# Nanobody changes against a Death-on-curing family protein

Target, a Death-on-curing family protein: MTKYLDIRDLTHIASRLLDCDEPPVRDWGMLESAAMRPRATVFGTEAYPALHDKVAALIHSIARNRALVDGNKRLAFMAGYMMYGLNGYDLIPPSVDEGEAFIVGIARGDLEVPEIAATQSRWVRRQSL

Starting nanobody, numbered sequentially along the chain: EVQLQESGGGLVQAGGSLRLSCAASGSVHNIVRVGWYRQAPGKQREVVAVINFDGRTSYVDSVKGRFTISRDNAKNTVYLQMNSLKPEDTAVYYCNVLLVLSPLPKEWGKGTLVTVSS

Here is the predicted structure of the unmutated complex.
């Protein structure tokens, strides 16, 4: 069964990334919306049925909704990394430059969920622990 | 860049306890996972315990229930509490990290020797 991050998880991740007790959330509704998107249903059917699609939806929503004042790209990537980790995988880009280009491209609107999922599926590895 | 320093090893009798420390400095906000590893003489290095960015932990079966990994964020230090030690736990213990967007593990340190006598 798929394990998900909730808004408390995203808030915790953001606090750690930005080294603050209260992350600079500009729009709590947008943050909640991003957290819930992987679970979304359309007429009782999951909108994102595969794990790669679910994580892609999470990353896409965080990067595009921009719920924080700052750090949205870092939160998006770290949240995706953490969600894969909950489900037994590590998301490891082939290089720093490719990982940065990936998240920047998502934030600009260059990539949609299917394209994001395809890239992630090439980069994930099973965890040894 | 992140610098790591292991400490806390020593000689202890079977059934005893030790606490290892892994002090981190530098770009510590880039750490997504800290792991303790060990290498017994003539054997390959193996992962023992990990703590993830969000605080979730995992252990190899042989140490589960006896070892506890924990983190003190104020000190940027990760600990390995080792209880009920056995002679087969004798090894050099290393910490290492997985960094954000890094495909390769950081270079290994000198480690800290744990010797468990029967």
């Amino acid at each position: 069964m798929t394990k998900y991050l909730d808004i408390r998880d995203l808030t915790h991740i953001a606090s750690r990334l930005l080294d603050c007790d209260e992350p600079p959330v500009r729009d709590w509704g947008m943050l909640e919306s991003a957290a819930m998107r992987p679970r979304a249903t359309v007429f009782g059917t999951e909108a994102y049925p595969a794990l790669h699609d679910k994580v892609a939806a999470l990353i896409h929503s965080i990067a595009r909704n921009r719920a924080l004042v700052d750090g949205n790209k870092r939160l998006a990537f770290m949240a995706g990394y953490m969600m894969y980790g909950l489900n037994g995988y590590d998301l490891i880009p082939p290089s720093v430059d490719e990982g940065e280009a990936f998240i920047v491209g998502i934030a600009r609107g260059d990539l949609e969920v299917p394209e994001i999922a395809a890239t992630q599926s090439r980069w994930v590895r099973r965890q040894s622990l | 860049e992140v610098q790591l320093q292991e400490s806390g090893g020593g000689l202890v009798q079977a059934g005893g306890s030790l606490r290892l420390s892994c002090a981190a400095s530098g770009s510590v906000h880039n750490i997504v996972r800290v792991g303790w590893y060990r290498q017994a003489p003539g054997k390959q290095r193996e992962v023992v315990a990990v703590i993830n960015f969000d605080g979730r932990t995992s252990y190899v079966d042989s140490v589960k229930g006896r070892f506890t990994i924990s983190r003190d964020n104020a000190k940027n230090t990760v600990y390995l509490q080792m209880n009920s030690l056995k002679p087969e736990d004798t090894a050099v213990y290393y910490c290492n990290v997985l960094l954000v967007l890094s495909p390769l593990p950081k270079e290994w340190g000198k480690g800290t020797l744990v010797t468990v006598s029967s």

All structures and effects on binding reported here were computed, not measured.

## Mutant 1: L98I and V100I

The L98I/V100I variant was built from the starting nanobody and was predicted to be the stronger binder. Both CDR3 residues kept their partners: position 98 lay against target Y81, and position 100 against target F77 and M78. The isoleucines may have fitted this hydrophobic helix surface more closely, though neither change was tested alone. This became the working design.

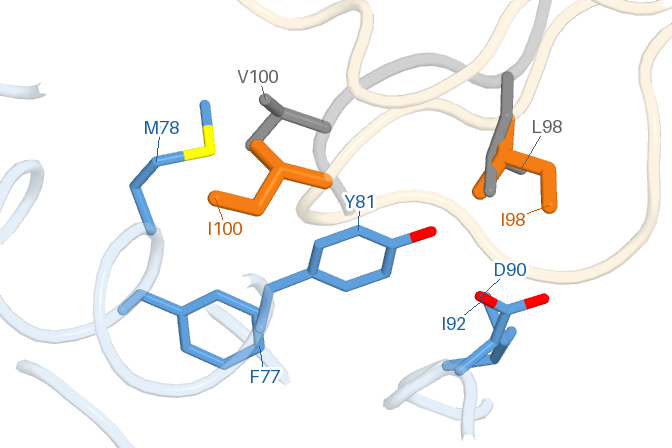
L98I and V100I near target F77, M78 and Y81, with old side chains gray, new ones orange and target residues blue. The close-ups each come from a single predicted structure, whose polar contacts are dashed; some don't hold up in repeat predictions, and the text doesn't count them.

## Mutant 2: F53D and L101Y

Predicted affinity for F53D/L101Y: a steep decline from the working design. In CDR2, F53 had touched target I13, R16, M78 and M82, with a backbone hydrogen bond to R16. Binder L101 had met target F77 and G99 and formed a backbone hydrogen bond with V96. The mutant could not be placed reliably. Putting charged aspartate in a largely hydrophobic site was a plausible cause, but the tyrosine may have contributed.

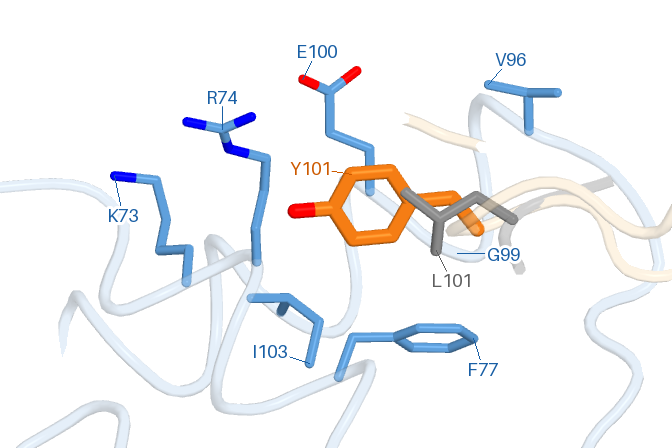
L101Y near target F77, V96, G99 and E100.

## Mutant 3: V50A and P103A

In the model, V50A with P103A appeared to leave affinity much lower. Binder V50 had rested against target L129, and binder P103 against the target loop at P94 and S95. No dependable binding arrangement emerged. Both changes trimmed nonpolar surface, which could have loosened either contact.

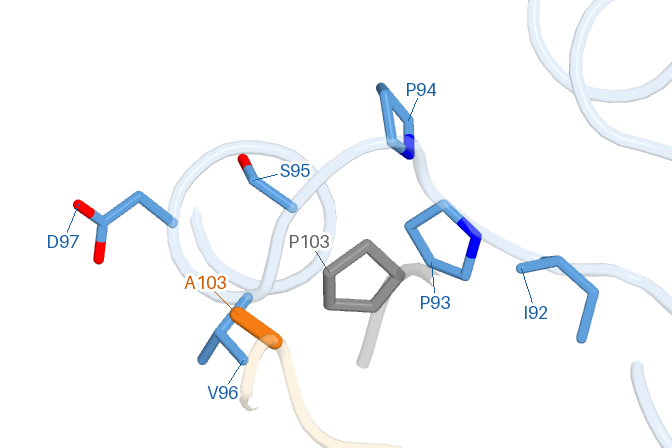
P103A overlaid on the earlier design's pose, beside target P94, S95 and V96.

## Mutant 4: F53Y

The F53Y variant, made from the working design, was computed to be the weaker binder. Tyrosine retained the contacts with target I13, R16, M78 and M82 and the backbone hydrogen bond to R16, so the contacts did not explain the loss. Its hydroxyl was perhaps unwelcome among mostly nonpolar neighbors. F53 stayed.

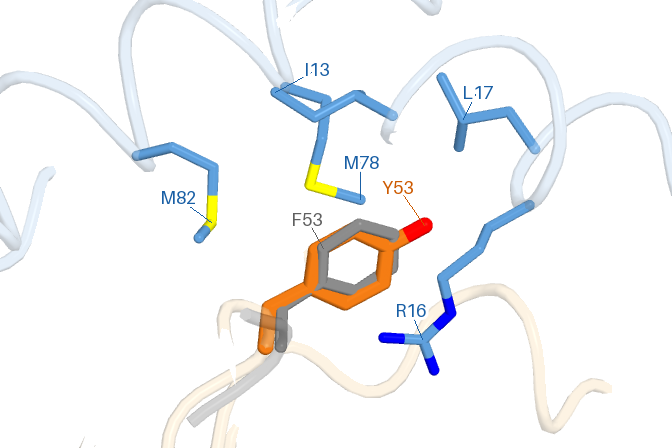
F53Y among target I13, R16, L17, M78 and M82.

## Mutant 5: P103G

Predicted affinity for P103G: an improvement over the working design. Proline had lain against target P94 and S95, whereas glycine only grazed target I92. Meanwhile, binder L101 gained packing against target V96. Exchanging a rigid residue for a flexible one may have let CDR3 settle better, and P103G was carried forward.

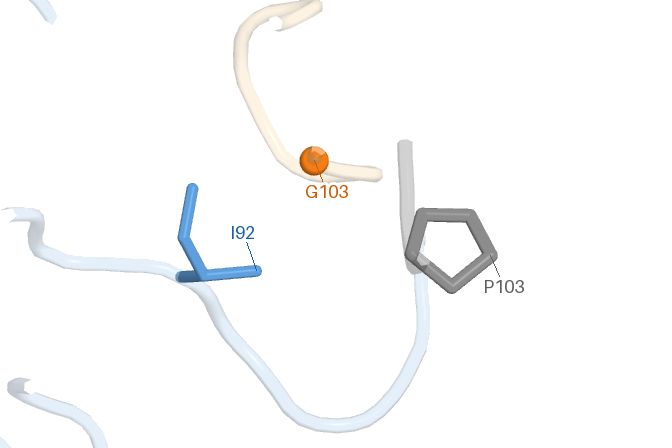
P103G near target I92, with the old binder overlaid on the new pose.

## Mutant 6: H29S and V32T

H29S with V32T, both in CDR1, appeared to leave predicted affinity much higher. Position 29 gave up its contact with target D19, while position 32 kept target Y81 but lost M78.

The nanobody also shifted on the target. Binder I31 moved against target I13, R16 and L17, and binder F53 left I13 and R16, losing its backbone hydrogen bond. The gain probably came from this new seating, since the changed residues acquired no partners themselves. Their separate roles were unresolved, and both entered the working design.

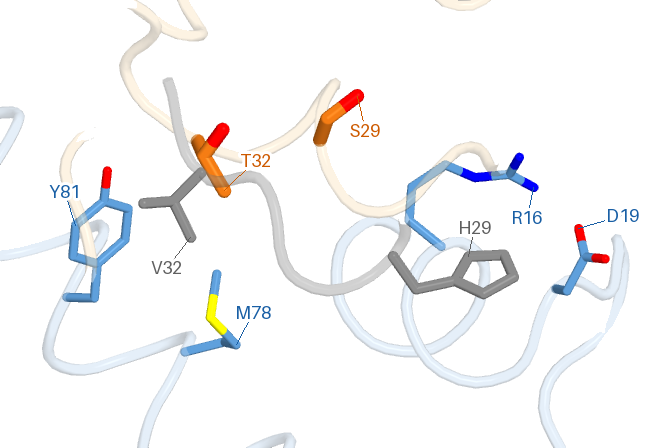
H29S and V32T with target R16, D19, M78 and Y81.

## Mutant 7: R56S and I100L

Built from the updated working design, R56S/I100L was predicted to be a much weaker binder. Binder R56 had only brushed target G85, and serine found no lasting partner. Binder I100, by now beside target I92, S95 and V96, exchanged I92 for P93 on becoming leucine. These modest differences did not readily explain so large a loss, although branching at position 100 may have mattered.

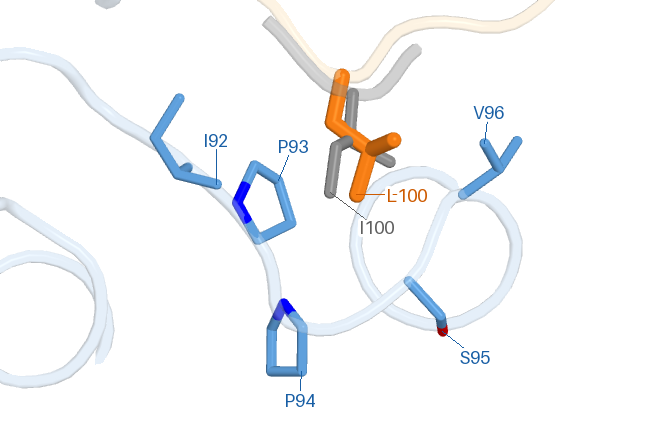
I100L beside target I92, P93, S95 and V96.

## Mutant 8: S58M

Computed affinity for S58M: a sharp drop from the working design. Binder S58 had sat against L129 in the target's tail, and with methionine the model found no trustworthy placement. This single change suggested that the site had little room for a long side chain.

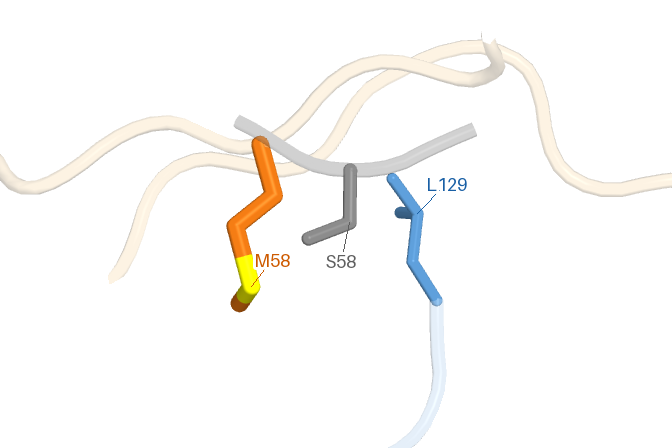
S58M next to target L129.

## Mutant 9: F53Y and Y59M

F53Y with Y59M seemed to leave modelled affinity far lower. In the shifted pose, binder F53 had contacted target Y81, M82, G85 and L86, of which tyrosine kept only M82 and L86. Binder position 59 skimmed target L129 before and after. The loss agreed with the earlier F53Y result, but the surroundings differed and Y59M could have shared the cost.

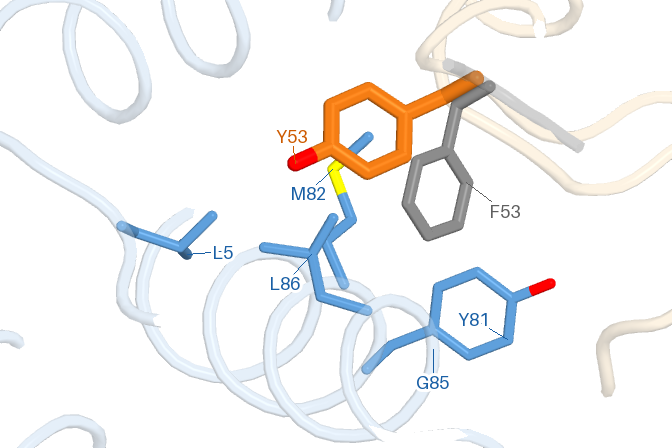
F53Y near target Y81, M82, G85 and L86.

## Mutant 10: I100L and L101Y

The I100L/L101Y variant was expected to bind much more weakly than the working design it came from. Position 100 moved from target I92, S95 and V96 to R74, F77 and M78. Position 101, formerly against target F77 and M78, kept F77 and reached V96, G99, E100 and I103.

The pose shifted too: binder I31 lost target I13, R16 and L17, binder F53 returned to I13 and R16, and binder T32 gained target M78. This resembled the seating before mutant 6, suggesting that the altered CDR3 disfavored the newer one.

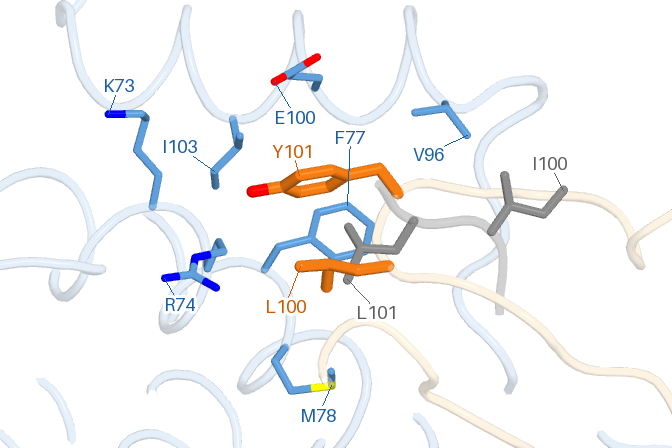
I100L and L101Y with target R74, F77, M78, V96 and E100.

## Mutant 11: S58R

Predicted affinity for S58R: a large decline from the working design. Arginine still touched target L129, but the nanobody moved. Binder I31 lost target I13, R16 and L17, binder F53 took up R16 and L17, and binder T32 met target M78. As with methionine, a long side chain at 58 seemed incompatible with the favored seating.

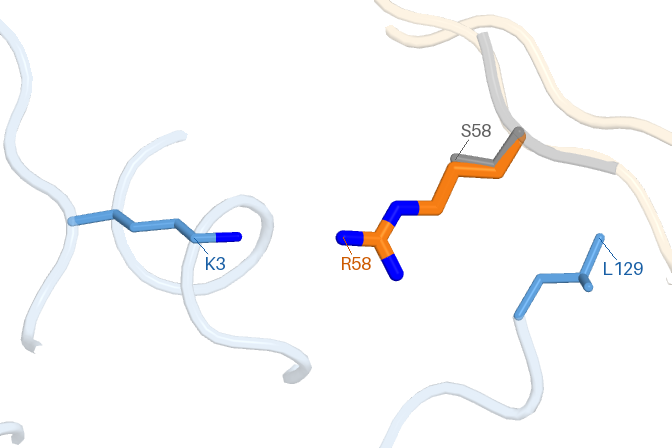
S58R near target K3 and L129, with the old binder overlaid on the new pose.

## Mutant 12: I31A and S58V

I31A with S58V appeared to leave computed affinity much lower. Binder I31 had nestled among target I13, R16, L17, M78 and M82, while binder S58 adjoined target L129. No convincing complex was obtained. Alanine was probably too short to fill the hydrophobic patch, and branched valine may have added crowding.

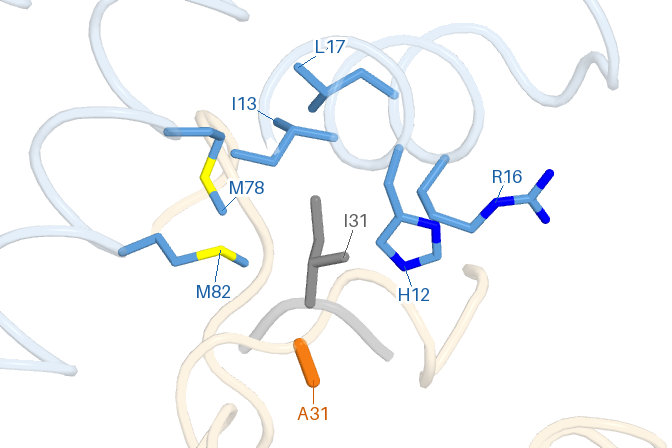
I31A overlaid on the earlier design's pose, among target I13, R16, L17, M78 and M82.

## Mutant 13: T32F and R33E

The T32F/R33E variant was derived from the working design and was predicted to be by far the weaker binder. Binder T32 had touched target Y81. Binder R33 had formed a salt bridge with target D90, a contact with Q127 and a backbone hydrogen bond to Y81. The mutant's placement was uncertain. Glutamate would likely repel target D90, and phenylalanine might crowd the helix, but these effects were not separated.

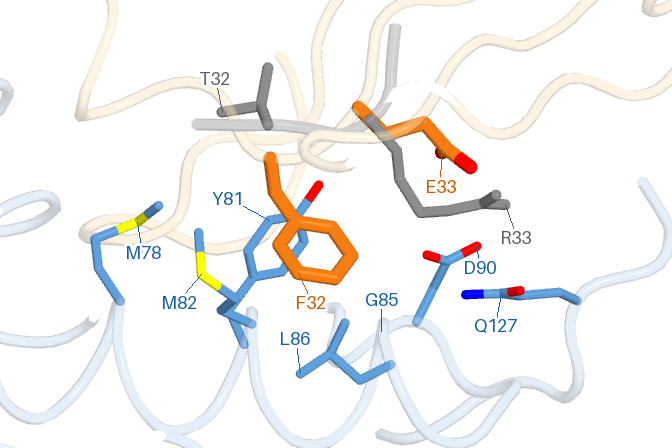
T32F and R33E overlaid on the earlier design's pose, near target Y81, D90 and Q127.

## Mutant 14: I31A

Modelled affinity for I31A: a steep fall from the working design. Alanine held none of isoleucine's contacts, and the pose shifted. Binder F53 left target G85 and L86 for I13 and a backbone hydrogen bond to R16, while binder R33 lost its backbone bond to target Y81. Tested alone, this change supported I31 as a hydrophobic anchor for the favored seating.

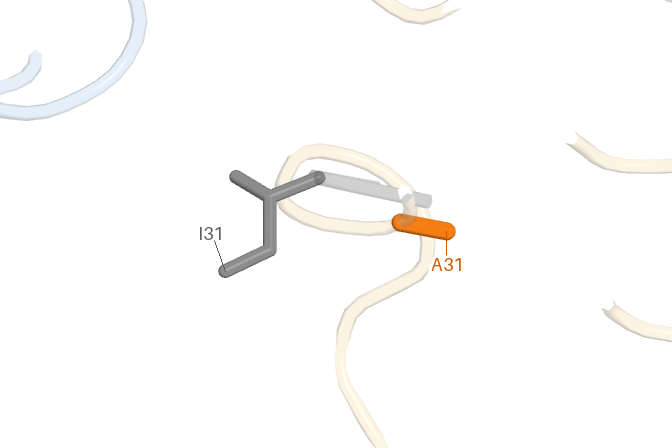
I31A with the old binder overlaid on the new pose and no target residue near enough to draw.

## Mutant 15: R33K and F53S

R33K with F53S seemed to leave predicted affinity far lower. Binder R33 had engaged target Y81, D90 and Q127, and binder F53 had covered target Y81, M82, G85 and L86. The model could not settle on a bound arrangement. Lysine kept the charge but not arginine's hydrogen-bonding geometry, and serine removed the aromatic surface. Either could have been responsible.

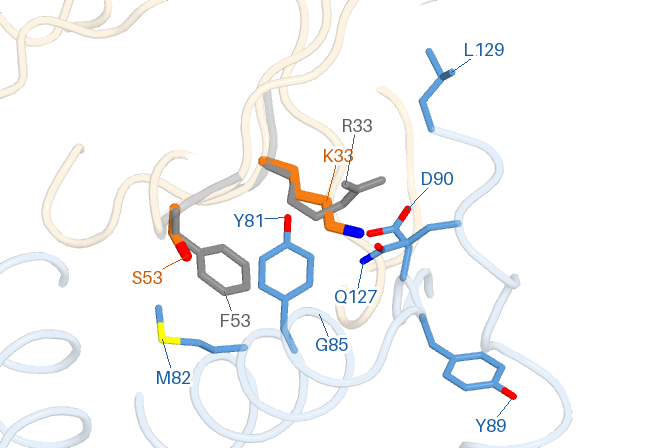
R33K and F53S overlaid on the earlier design's pose, near target Y81, M82, G85 and D90.

## The resulting design

The best design carried H29S, V32T, L98I, V100I and P103G, and was predicted to bind much more strongly than the starting nanobody.

Final sequence: EVQLQESGGGLVQAGGSLRLSCAASGSVSNITRVGWYRQAPGKQREVVAVINFDGRTSYVDSVKGRFTISRDNAKNTVYLQMNSLKPEDTAVYYCNVILILSGLPKEWGKGTLVTVSS

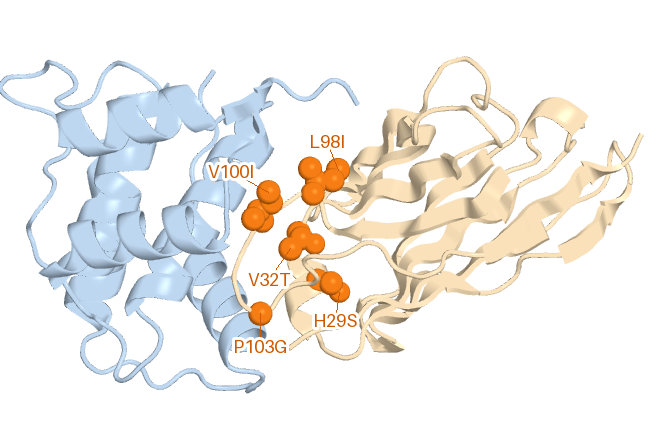
The final complex, with the target pale blue, the binder pale orange and side chains differing from the start as orange spheres.

## What this target wanted from a binder

The predictions favored hydrophobic coverage of the target's helices. Binder I31 filled the patch around target I13, L17, M78 and M82, and an unsubstituted phenyl ring at binder 53 covered target Y81, M82, G85 and L86. In CDR3, L99 and L101 met target F77 and M78, I100 met target I92, S95 and V96, and I98 made a backbone hydrogen bond to target Y81. Glycine was preferred to proline at binder 103.

Around that core, the favored binder had R33 paired with target D90, the small S29/T32 pair in CDR1, and compact V47, V50, S58 and V60 around target L129.

The predictions argued against shortening binder I31, placing long side chains at 58 or adding a hydroxyl at 53. Small polar residues at 53, replacements of R33, phenylalanine at 32, alanine at 50, leucine at 100 and tyrosine at 101 also fared poorly, though each was tested only alongside another change.